The target was DNA polymerase III subunit chi from a Gammaproteobacteria bacterium.

Target sequence: MPRVDFYVTKNSTPQFALSTACRIAEKAFSAGHRIHIHMNNETDCEKLDALLWTFRDRSFIPHEISPVPIADCPVTISSEKSPDMTSGHTDMLVNVSDHQPENFKQFQRIAEIIDSHPDSIVAGRERYRFYRESGLDPQHHDVSSA

Starting antibody Fv, numbered sequentially along each chain: VH: QVQLVQSGAEVKKPGSSVKVSCKASGGSFSTSQISWVRQAPGQGLEWMGWILAFADKTNYAQKFQGRVIITADESSNTAYMELNSLKSEDTAVYYCAKMSFRYVYRGGSYFYRLKTIWGQGTMVTVSS VL: DIVLTQTPLSLPVSLGDQASISCRSSQSLVFGNGNTYLHWYLQKPGQSPKLLIYKVSNRKSGVPDRFSGSGSGTDFTLKISRVEAEDLGVYFCSQLSPGFPQTFGAGTKLELK

Here is the predicted structure of the unmutated complex.
Amino acid sequence: MPRVDFYVTKNSTPQFALSTACRIAEKAFSAGHRIHIHMNNETDCEKLDALLWTFRDRSFIPHEISPVPIADCPVTISSEKSPDMTSGHTDMLVNVSDHQPENFKQFQRIAEIIDSHPDSIVAGRERYRFYRESGLDPQHHDVSSA
Amino acid sequence: QVQLVQSGAEVKKPGSSVKVSCKASGGSFSTSQISWVRQAPGQGLEWMGWILAFADKTNYAQKFQGRVIITADESSNTAYMELNSLKSEDTAVYYCAKMSFRYVYRGGSYFYRLKTIWGQGTMVTVSS
Amino acid sequence: DIVLTQTPLSLPVSLGDQASISCRSSQSLVFGNGNTYLHWYLQKPGQSPKLLIYKVSNRKSGVPDRFSGSGSGTDFTLKISRVEAEDLGVYFCSQLSPGFPQTFGAGTKLELK
């Protein structure tokens, strides 16, 4: 069963939630982990892809938009609602979307990124409750300023 | 079929400002890095800065910091470069360029591919 | 800041000659992912620069195999095995990595004797 961490990005732009996801991906990559990042839609996948190239000076995290594992690419990004990552990228799911990950048990860790939009906050509270009702103990982190 | 079309040539007096436009047709403008590069007559290429439009993120060359402002309008797929306090040394052709970076993983190796598309250039002449 | 020094600044040739252009960087262009972000452009009179070679030695699609790039660390070379009339123009080396400031060498003008 995964360890779940909620990262709440209060009083910030939508871009701050994206940059928070980039920082989590950088830390996971530096630790040798293989991860999947879940976005709401294809346009948001493209935004994250572009931001991973530019969010930090000389950051060169290998990544690709793919709904399936890629054996030698440590970071994959998709908006596929039920991705099967069991053959590769199970160290962490980074969920930037407003949706409950249906296949969440395949991952060792889940990082839930909650932006400051009211609908996202409501959806995030529902996912928090869902994890608790599933027997997990999600942790809460405020990431409200730099 | 992606093209960058720049605004027309300009003649300016010292101390004034110029704003050059760069309109993209086709492609993913807002998620592409748009760079500005100038070339004085008989001189080499000089990078001025870039913008990533959706994030409103810019990076400027130190030489131009404080004088250059690079902006973008996502609704019209147009980038702008404004250079202030013009001097005769600013006489140059100004180019915009769309930079696309892609890793492709295959056969156990990462392949970095760089694609660039350049505008036609805009001549700016600064004379008294 | 990275400084690129090209030599020579002018290279007079006859058609059919071999040409060699050097680019030296003030610091290593090998970044954390193992890539070397050194590129070569050709600019013909009245035209925008065009990418010839990226990441030291990779020819862009459509570039003839008479062009070759080599080097490592801080020292890089562009070679043209047999110069043709269409090869005349100004060659620039450039350092460009994603999200970072880019720099250009001063250029080497390849011209007929």

All structures and changes in binding described here were predicted, not measured.

The first mutant paired VH T31I with VL G99M, and computed binding went down. In the starting design, VH T31 had rested against target K47, while VL G99 had grazed target W53 and T54. The mutant could not be placed reliably on the target, so neither mutation could be singled out. The starting design remained the baseline.

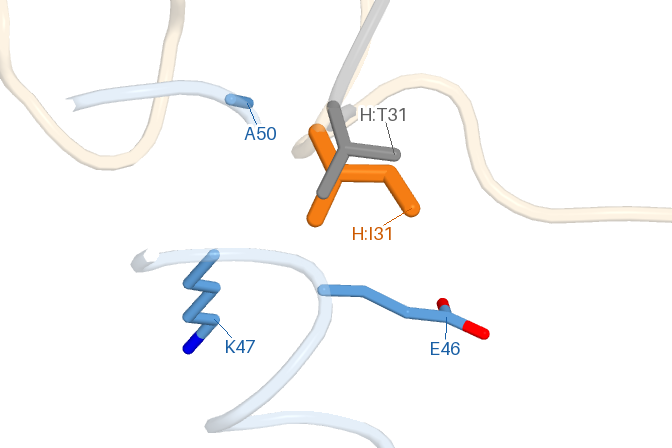
VH T31I beside target E46, K47 and A50, with the old side chain gray, the new one orange and target residues blue. Throughout, dashed lines are the polar contacts of just the one model drawn; the text counts only contacts that most of the models share.

With VH Y105R and VL G99N, computed binding went up. The new asparagine hydrogen-bonded to the backbone of target S59 and packed against target F60, which VL F100 stopped touching. Neither residue at VH 105 made a steady contact, so the likelier contributor was the asparagine, whose amide can pair with exposed backbone. Both mutations entered the baseline.

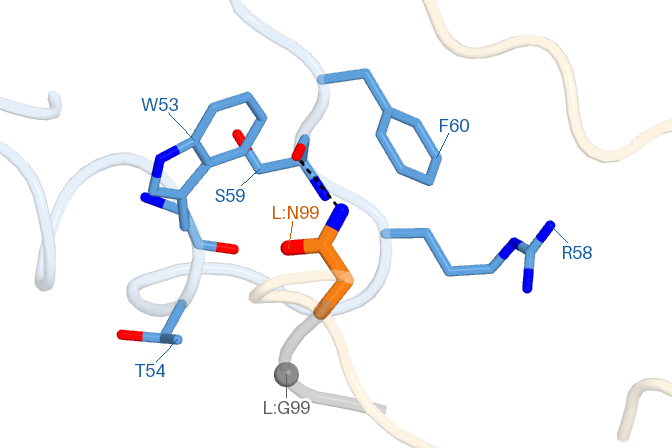
VL G99N with target W53, T54, R58, S59 and F60.

VH Y112S plus VL G32P left computed binding about level, and neither was kept. The proline lay against target F60 and P62, where glycine had only brushed F60, and the serine just reached target E64. However, the antibody shifted and VH T31 lost contact with target E46, perhaps offsetting the added packing.

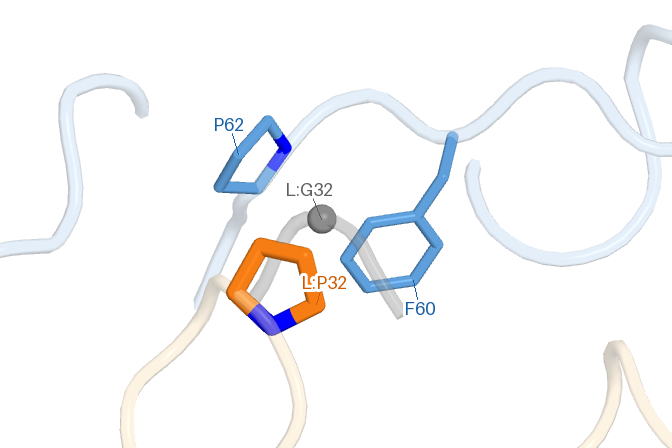
VL G32P next to target F60 and P62.

A mutant carrying VH A55H and VL N99H was far inferior by the score. VH A55 had sat lightly against target Q15 and L51, and VL N99 had supplied the bond to target S59. A histidine ring may have been too bulky at either site, but the modelled complex was too uncertain to tell.

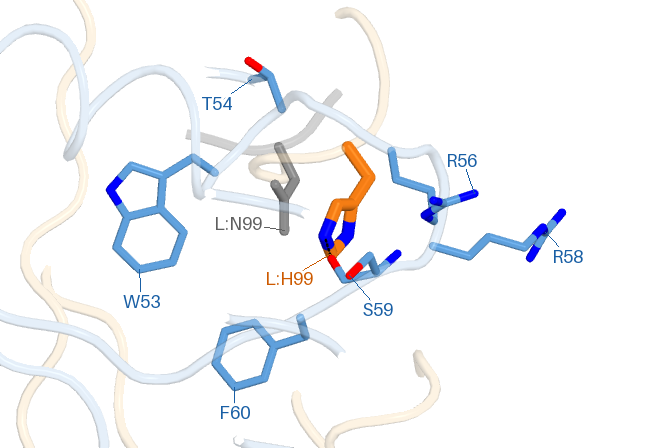
VL N99H among target W53, T54, R56, R58, S59 and F60.

Next came VH Y103M and VL F100Y, which raised computed binding and joined the baseline. Neither old residue had held a steady contact. Now the methionine packed against target W53, F60, P62 and E64, and the tyrosine against target R58. A flexible, nonpolar side chain plausibly suited that ring-rich patch, although the two mutations were not tested separately. VH Y110 also gained packing with target P62 and hydrogen bonds to the backbone of target D72 and C73, while VH L52 lost target A50 and VL N99 lost target F60.

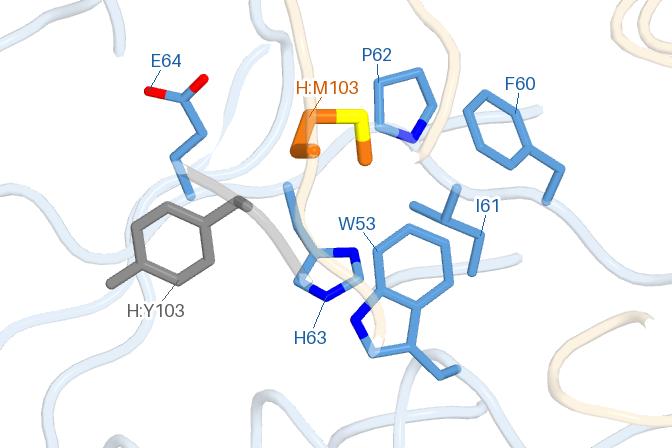
VH Y103M with target W53 and F60 through E64, the old binder overlaid on the new pose.

Computed binding fell sharply with the reversions VH M103Y and VL N99G. Tyrosine retained only target P62 from the methionine's patch. In the baseline, VL N99 had hydrogen-bonded to the backbone of target W53, R56, R58 and S59, whereas glycine merely skimmed the surface. VL Y100 was still present, so it was evidently not enough to sustain the earlier gains.

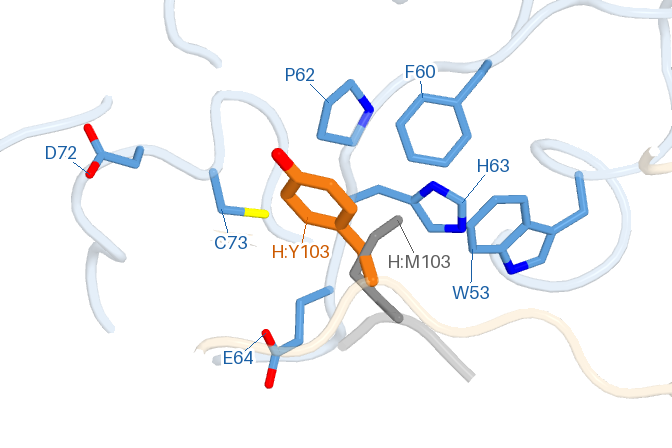
VH M103Y near target W53, F60, P62, H63 and E64.

Combining VH R105K with VL N99F sent computed binding far below the baseline. Lysine lost the contact that arginine had by then formed with target D72. Phenylalanine lay against target R58, S59 and F60, but its ring could not replace the asparagine's hydrogen bonds. New contacts elsewhere, including VH Y112 against target F60, did not compensate.

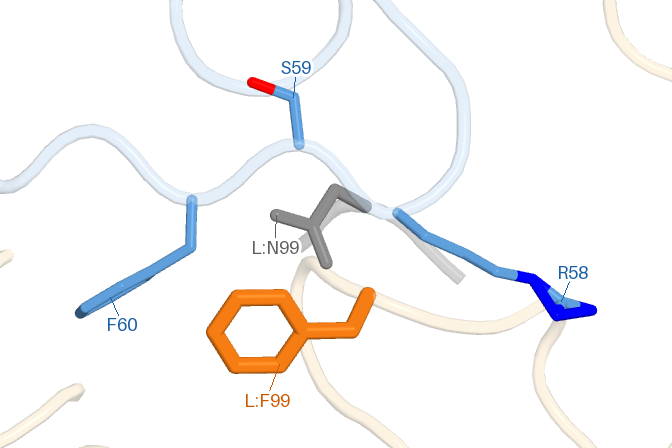
VL N99F with target R58, S59 and F60, the old binder superimposed on the new pose.

The VH Y110P and VL P98I mutant was inferior by the score. Isoleucine preserved the contact with target W53. Proline at VH 110, however, touched only target D72, giving up the tyrosine's hydrogen bonds and its packing with target F60, P62 and C73. VH M103 also came away from target W53, F60 and P62, suggesting that the tyrosine had helped seat the loop.

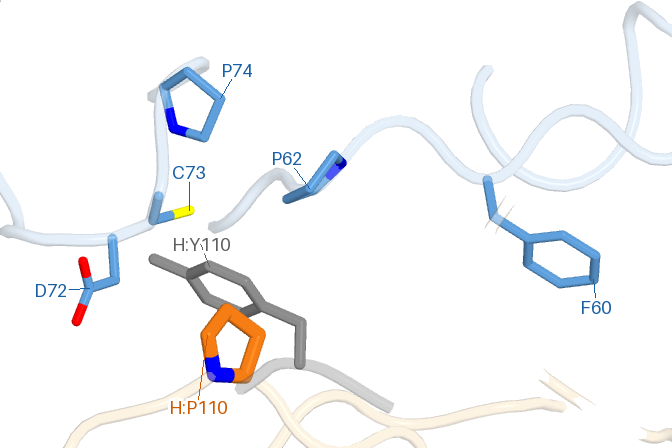
VH Y110P alongside target F60, P62, D72 and C73.

VH F54L together with VL F31Q produced a large drop in computed binding. VH F54 had leaned on target K47 and bonded through its own backbone to target Q15, while VL F31 had only slight contact with target R58. No dependable pose emerged to show which aromatic ring was missed more.

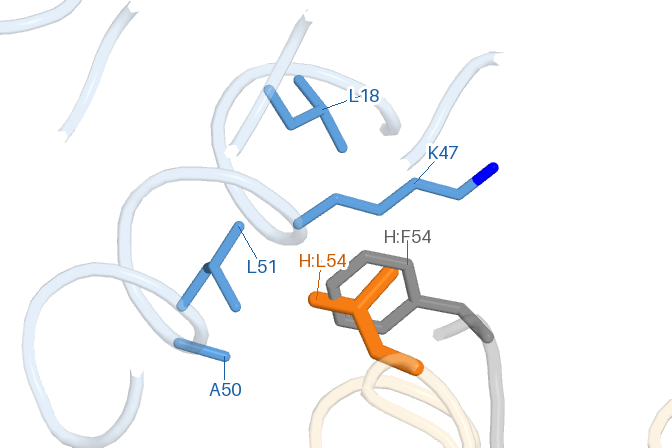
VH F54L with target L18, K47, A50 and L51.

When VH A55P was paired with VL F31T, computed binding went down steeply. The original residues had scarcely touched target Q15 and R58, respectively. Proline might have distorted the backbone beside VH F54, but the mutant's placement was too uncertain for contacts to explain the loss.

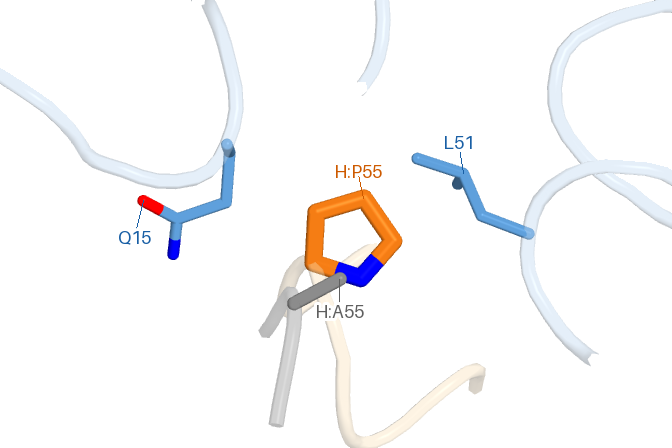
VH A55P near target Q15 and L51.

VH K57H and VH M103N lowered computed binding. Histidine touched target T54 as lysine had, but asparagine gave up the methionine's packing and only grazed target E64. The antibody shifted, separating VH F101 from target W53 and VH Y110 from target P62. A short, polar side chain seemed a poor match for the largely nonpolar patch facing VH 103.

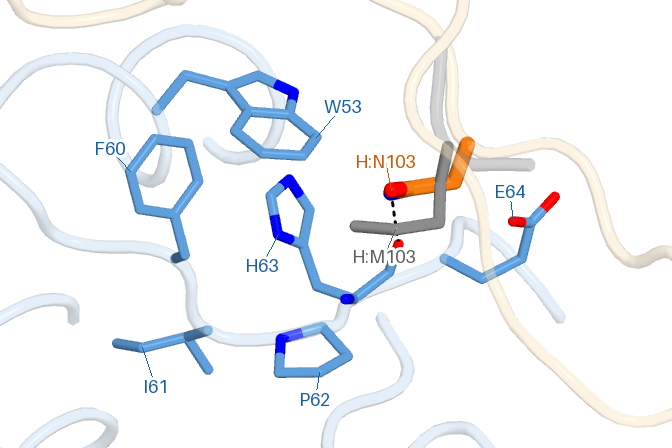
VH M103N beside target W53 and F60 through E64.

By the score, VH F101I with VL N99I was greatly inferior to the baseline. The VH isoleucine lost the phenylalanine's contact with target W53. The VL isoleucine touched target F60 but made none of the asparagine's hydrogen bonds, and the pose moved. Nonpolar packing again appeared a poor substitute at VL 99, though the lost VH ring may also have mattered.

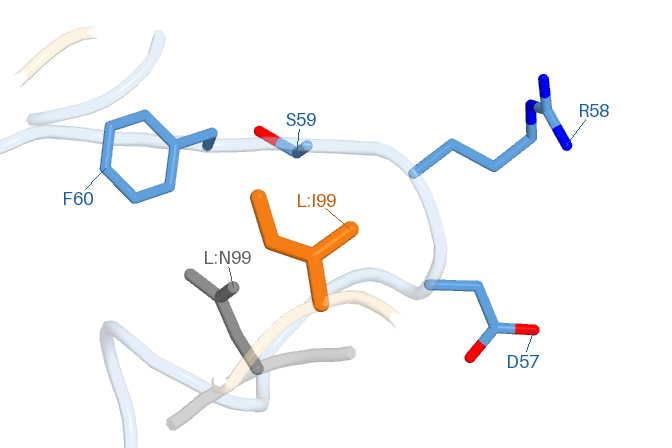
VL N99I with target D57 through F60, the old binder overlaid on the new pose.

Introducing VH G108D and VL F31L brought computed binding down. Leucine made fuller contact with target R58 than phenylalanine had. Aspartate, like glycine, only brushed target D72, but it put a negative charge near another, which may have been unfavorable. Despite some new contacts elsewhere, VH M103 lost target F60, and VH Y110 lost target P62 and its bond to target D72.

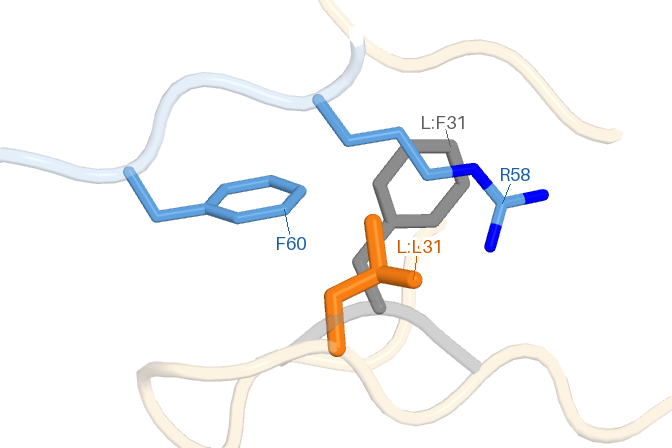
VL F31L next to target R58 and F60.

The pair VH F54Y and VL P98V proved inferior by the score. Locally, both added contacts: tyrosine reached target L18 and bonded to the backbone of target K47, and valine touched target T54 as well as W53. Yet VH M103 left target F60, and VH Y110 lost its bonds to the target backbone. The local gains may have come at the expense of the fit elsewhere.

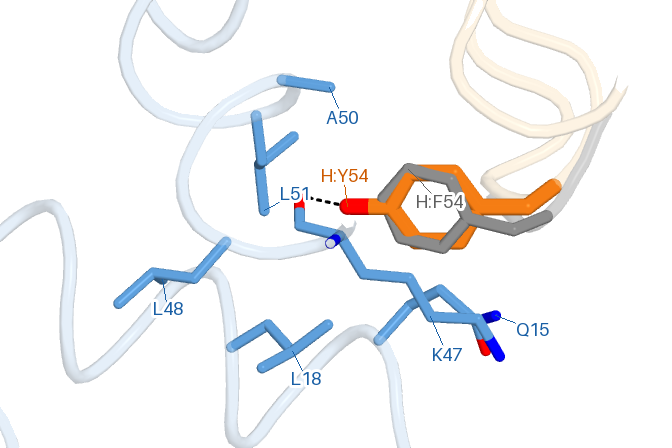
VH F54Y among target Q15, L18, K47, A50 and L51.

For VH T31D with VL N33K, computed binding dropped a long way. The threonine had packed against target E46 and K47, and the asparagine against target F60. Aspartate near target E46, or lysine near the target's arginine-bearing loop, could have met repulsion, but without a trustworthy pose this remained conjecture.

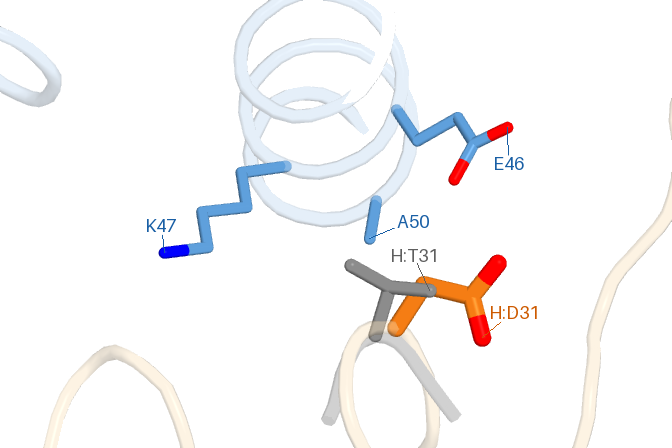
VH T31D with target E46, K47 and A50.

Computed binding declined with VH G108T and VL P98G. Threonine stayed at the fringe of target D72, as glycine had. At VL 98, the proline's packing against target W53 dwindled to a light touch, and neighboring VL N99 moved a hydrogen bond from the backbone of target W53 to that of T54. VH M103 also lost target F60. The rigid proline may have helped hold its neighbor in position.

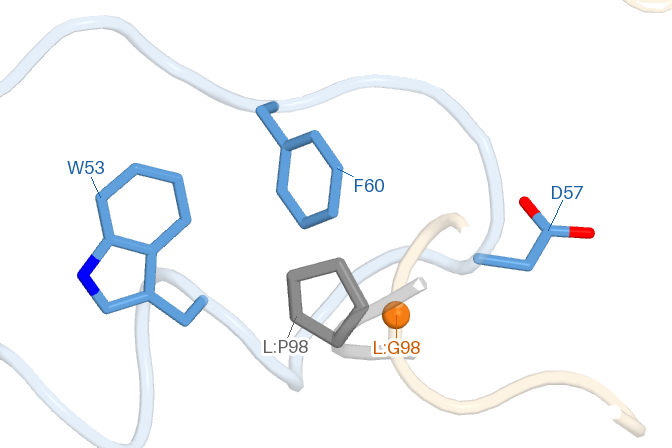
VL P98G near target W53, D57 and F60.

With VH F111S and VH T116V, computed binding rose sharply, and both entered the baseline. Neither old residue had steadily touched the target; serine only grazed target F60, and valine made no steady contact. Elsewhere, VH K57 gained a hydrogen bond to the backbone of target T54, the VH F101 backbone bonded to target W53, and VH M103 reached target H63. VH Y110 lost its bonds to target D72 and C73. The mutated residues' own contacts did not explain the gain, but one or both may have let the VH CDR3 loop settle differently.

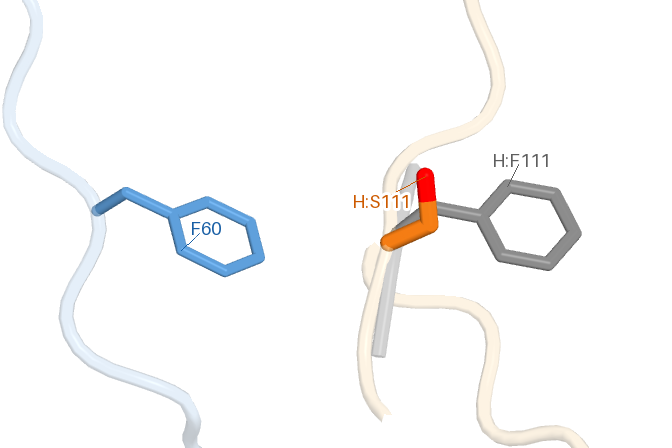
VH F111S beside target F60.

That mutant was the best design overall, far superior to the start by the score and with a confidently predicted interface. It carried VH Y103M, Y105R, F111S and T116V, along with VL G99N and F100Y.

Final sequence: VH: QVQLVQSGAEVKKPGSSVKVSCKASGGSFSTSQISWVRQAPGQGLEWMGWILAFADKTNYAQKFQGRVIITADESSNTAYMELNSLKSEDTAVYYCAKMSFRMVRRGGSYSYRLKVIWGQGTMVTVSS VL: DIVLTQTPLSLPVSLGDQASISCRSSQSLVFGNGNTYLHWYLQKPGQSPKLLIYKVSNRKSGVPDRFSGSGSGTDFTLKISRVEAEDLGVYFCSQLSPNYPQTFGAGTKLELK

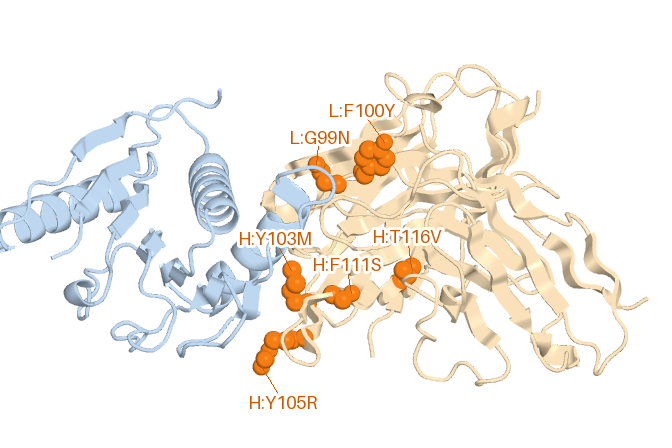
The whole final complex, with the target pale blue, the binder pale orange and side chains that differ from the start as orange spheres.

The predictions favored a binder that covered target W53, F60 and P62 with nonpolar and aromatic side chains: a flexible methionine at VH 103, rings at VH 101 and 110, and proline at VL 98. Beside that patch, they favored a small hydrogen-bonding partner, asparagine at VL 99, which ended up bonded to target D57 and the backbone of target T54. Around this core, VL F31 and Y100 packed against target R58, VH R105 formed a salt bridge with target E64, and VH T31 and F54 rested on target K47. Serine at VH 111 and valine at VH 116 were favored together despite hardly touching the target.

Because mutations came in pairs, these single-position preferences were inferences. The predictions argued against replacing VL N99 with glycine, a ring or a nonpolar side chain, putting tyrosine or asparagine at VH 103, and, less certainly, adding charge at VH 31, VH 108 or VL 33. The bonds to target D72 and C73 appeared expendable, but every mutant that pulled VH 103 away from target F60 had lower computed binding, whatever contacts it gained elsewhere.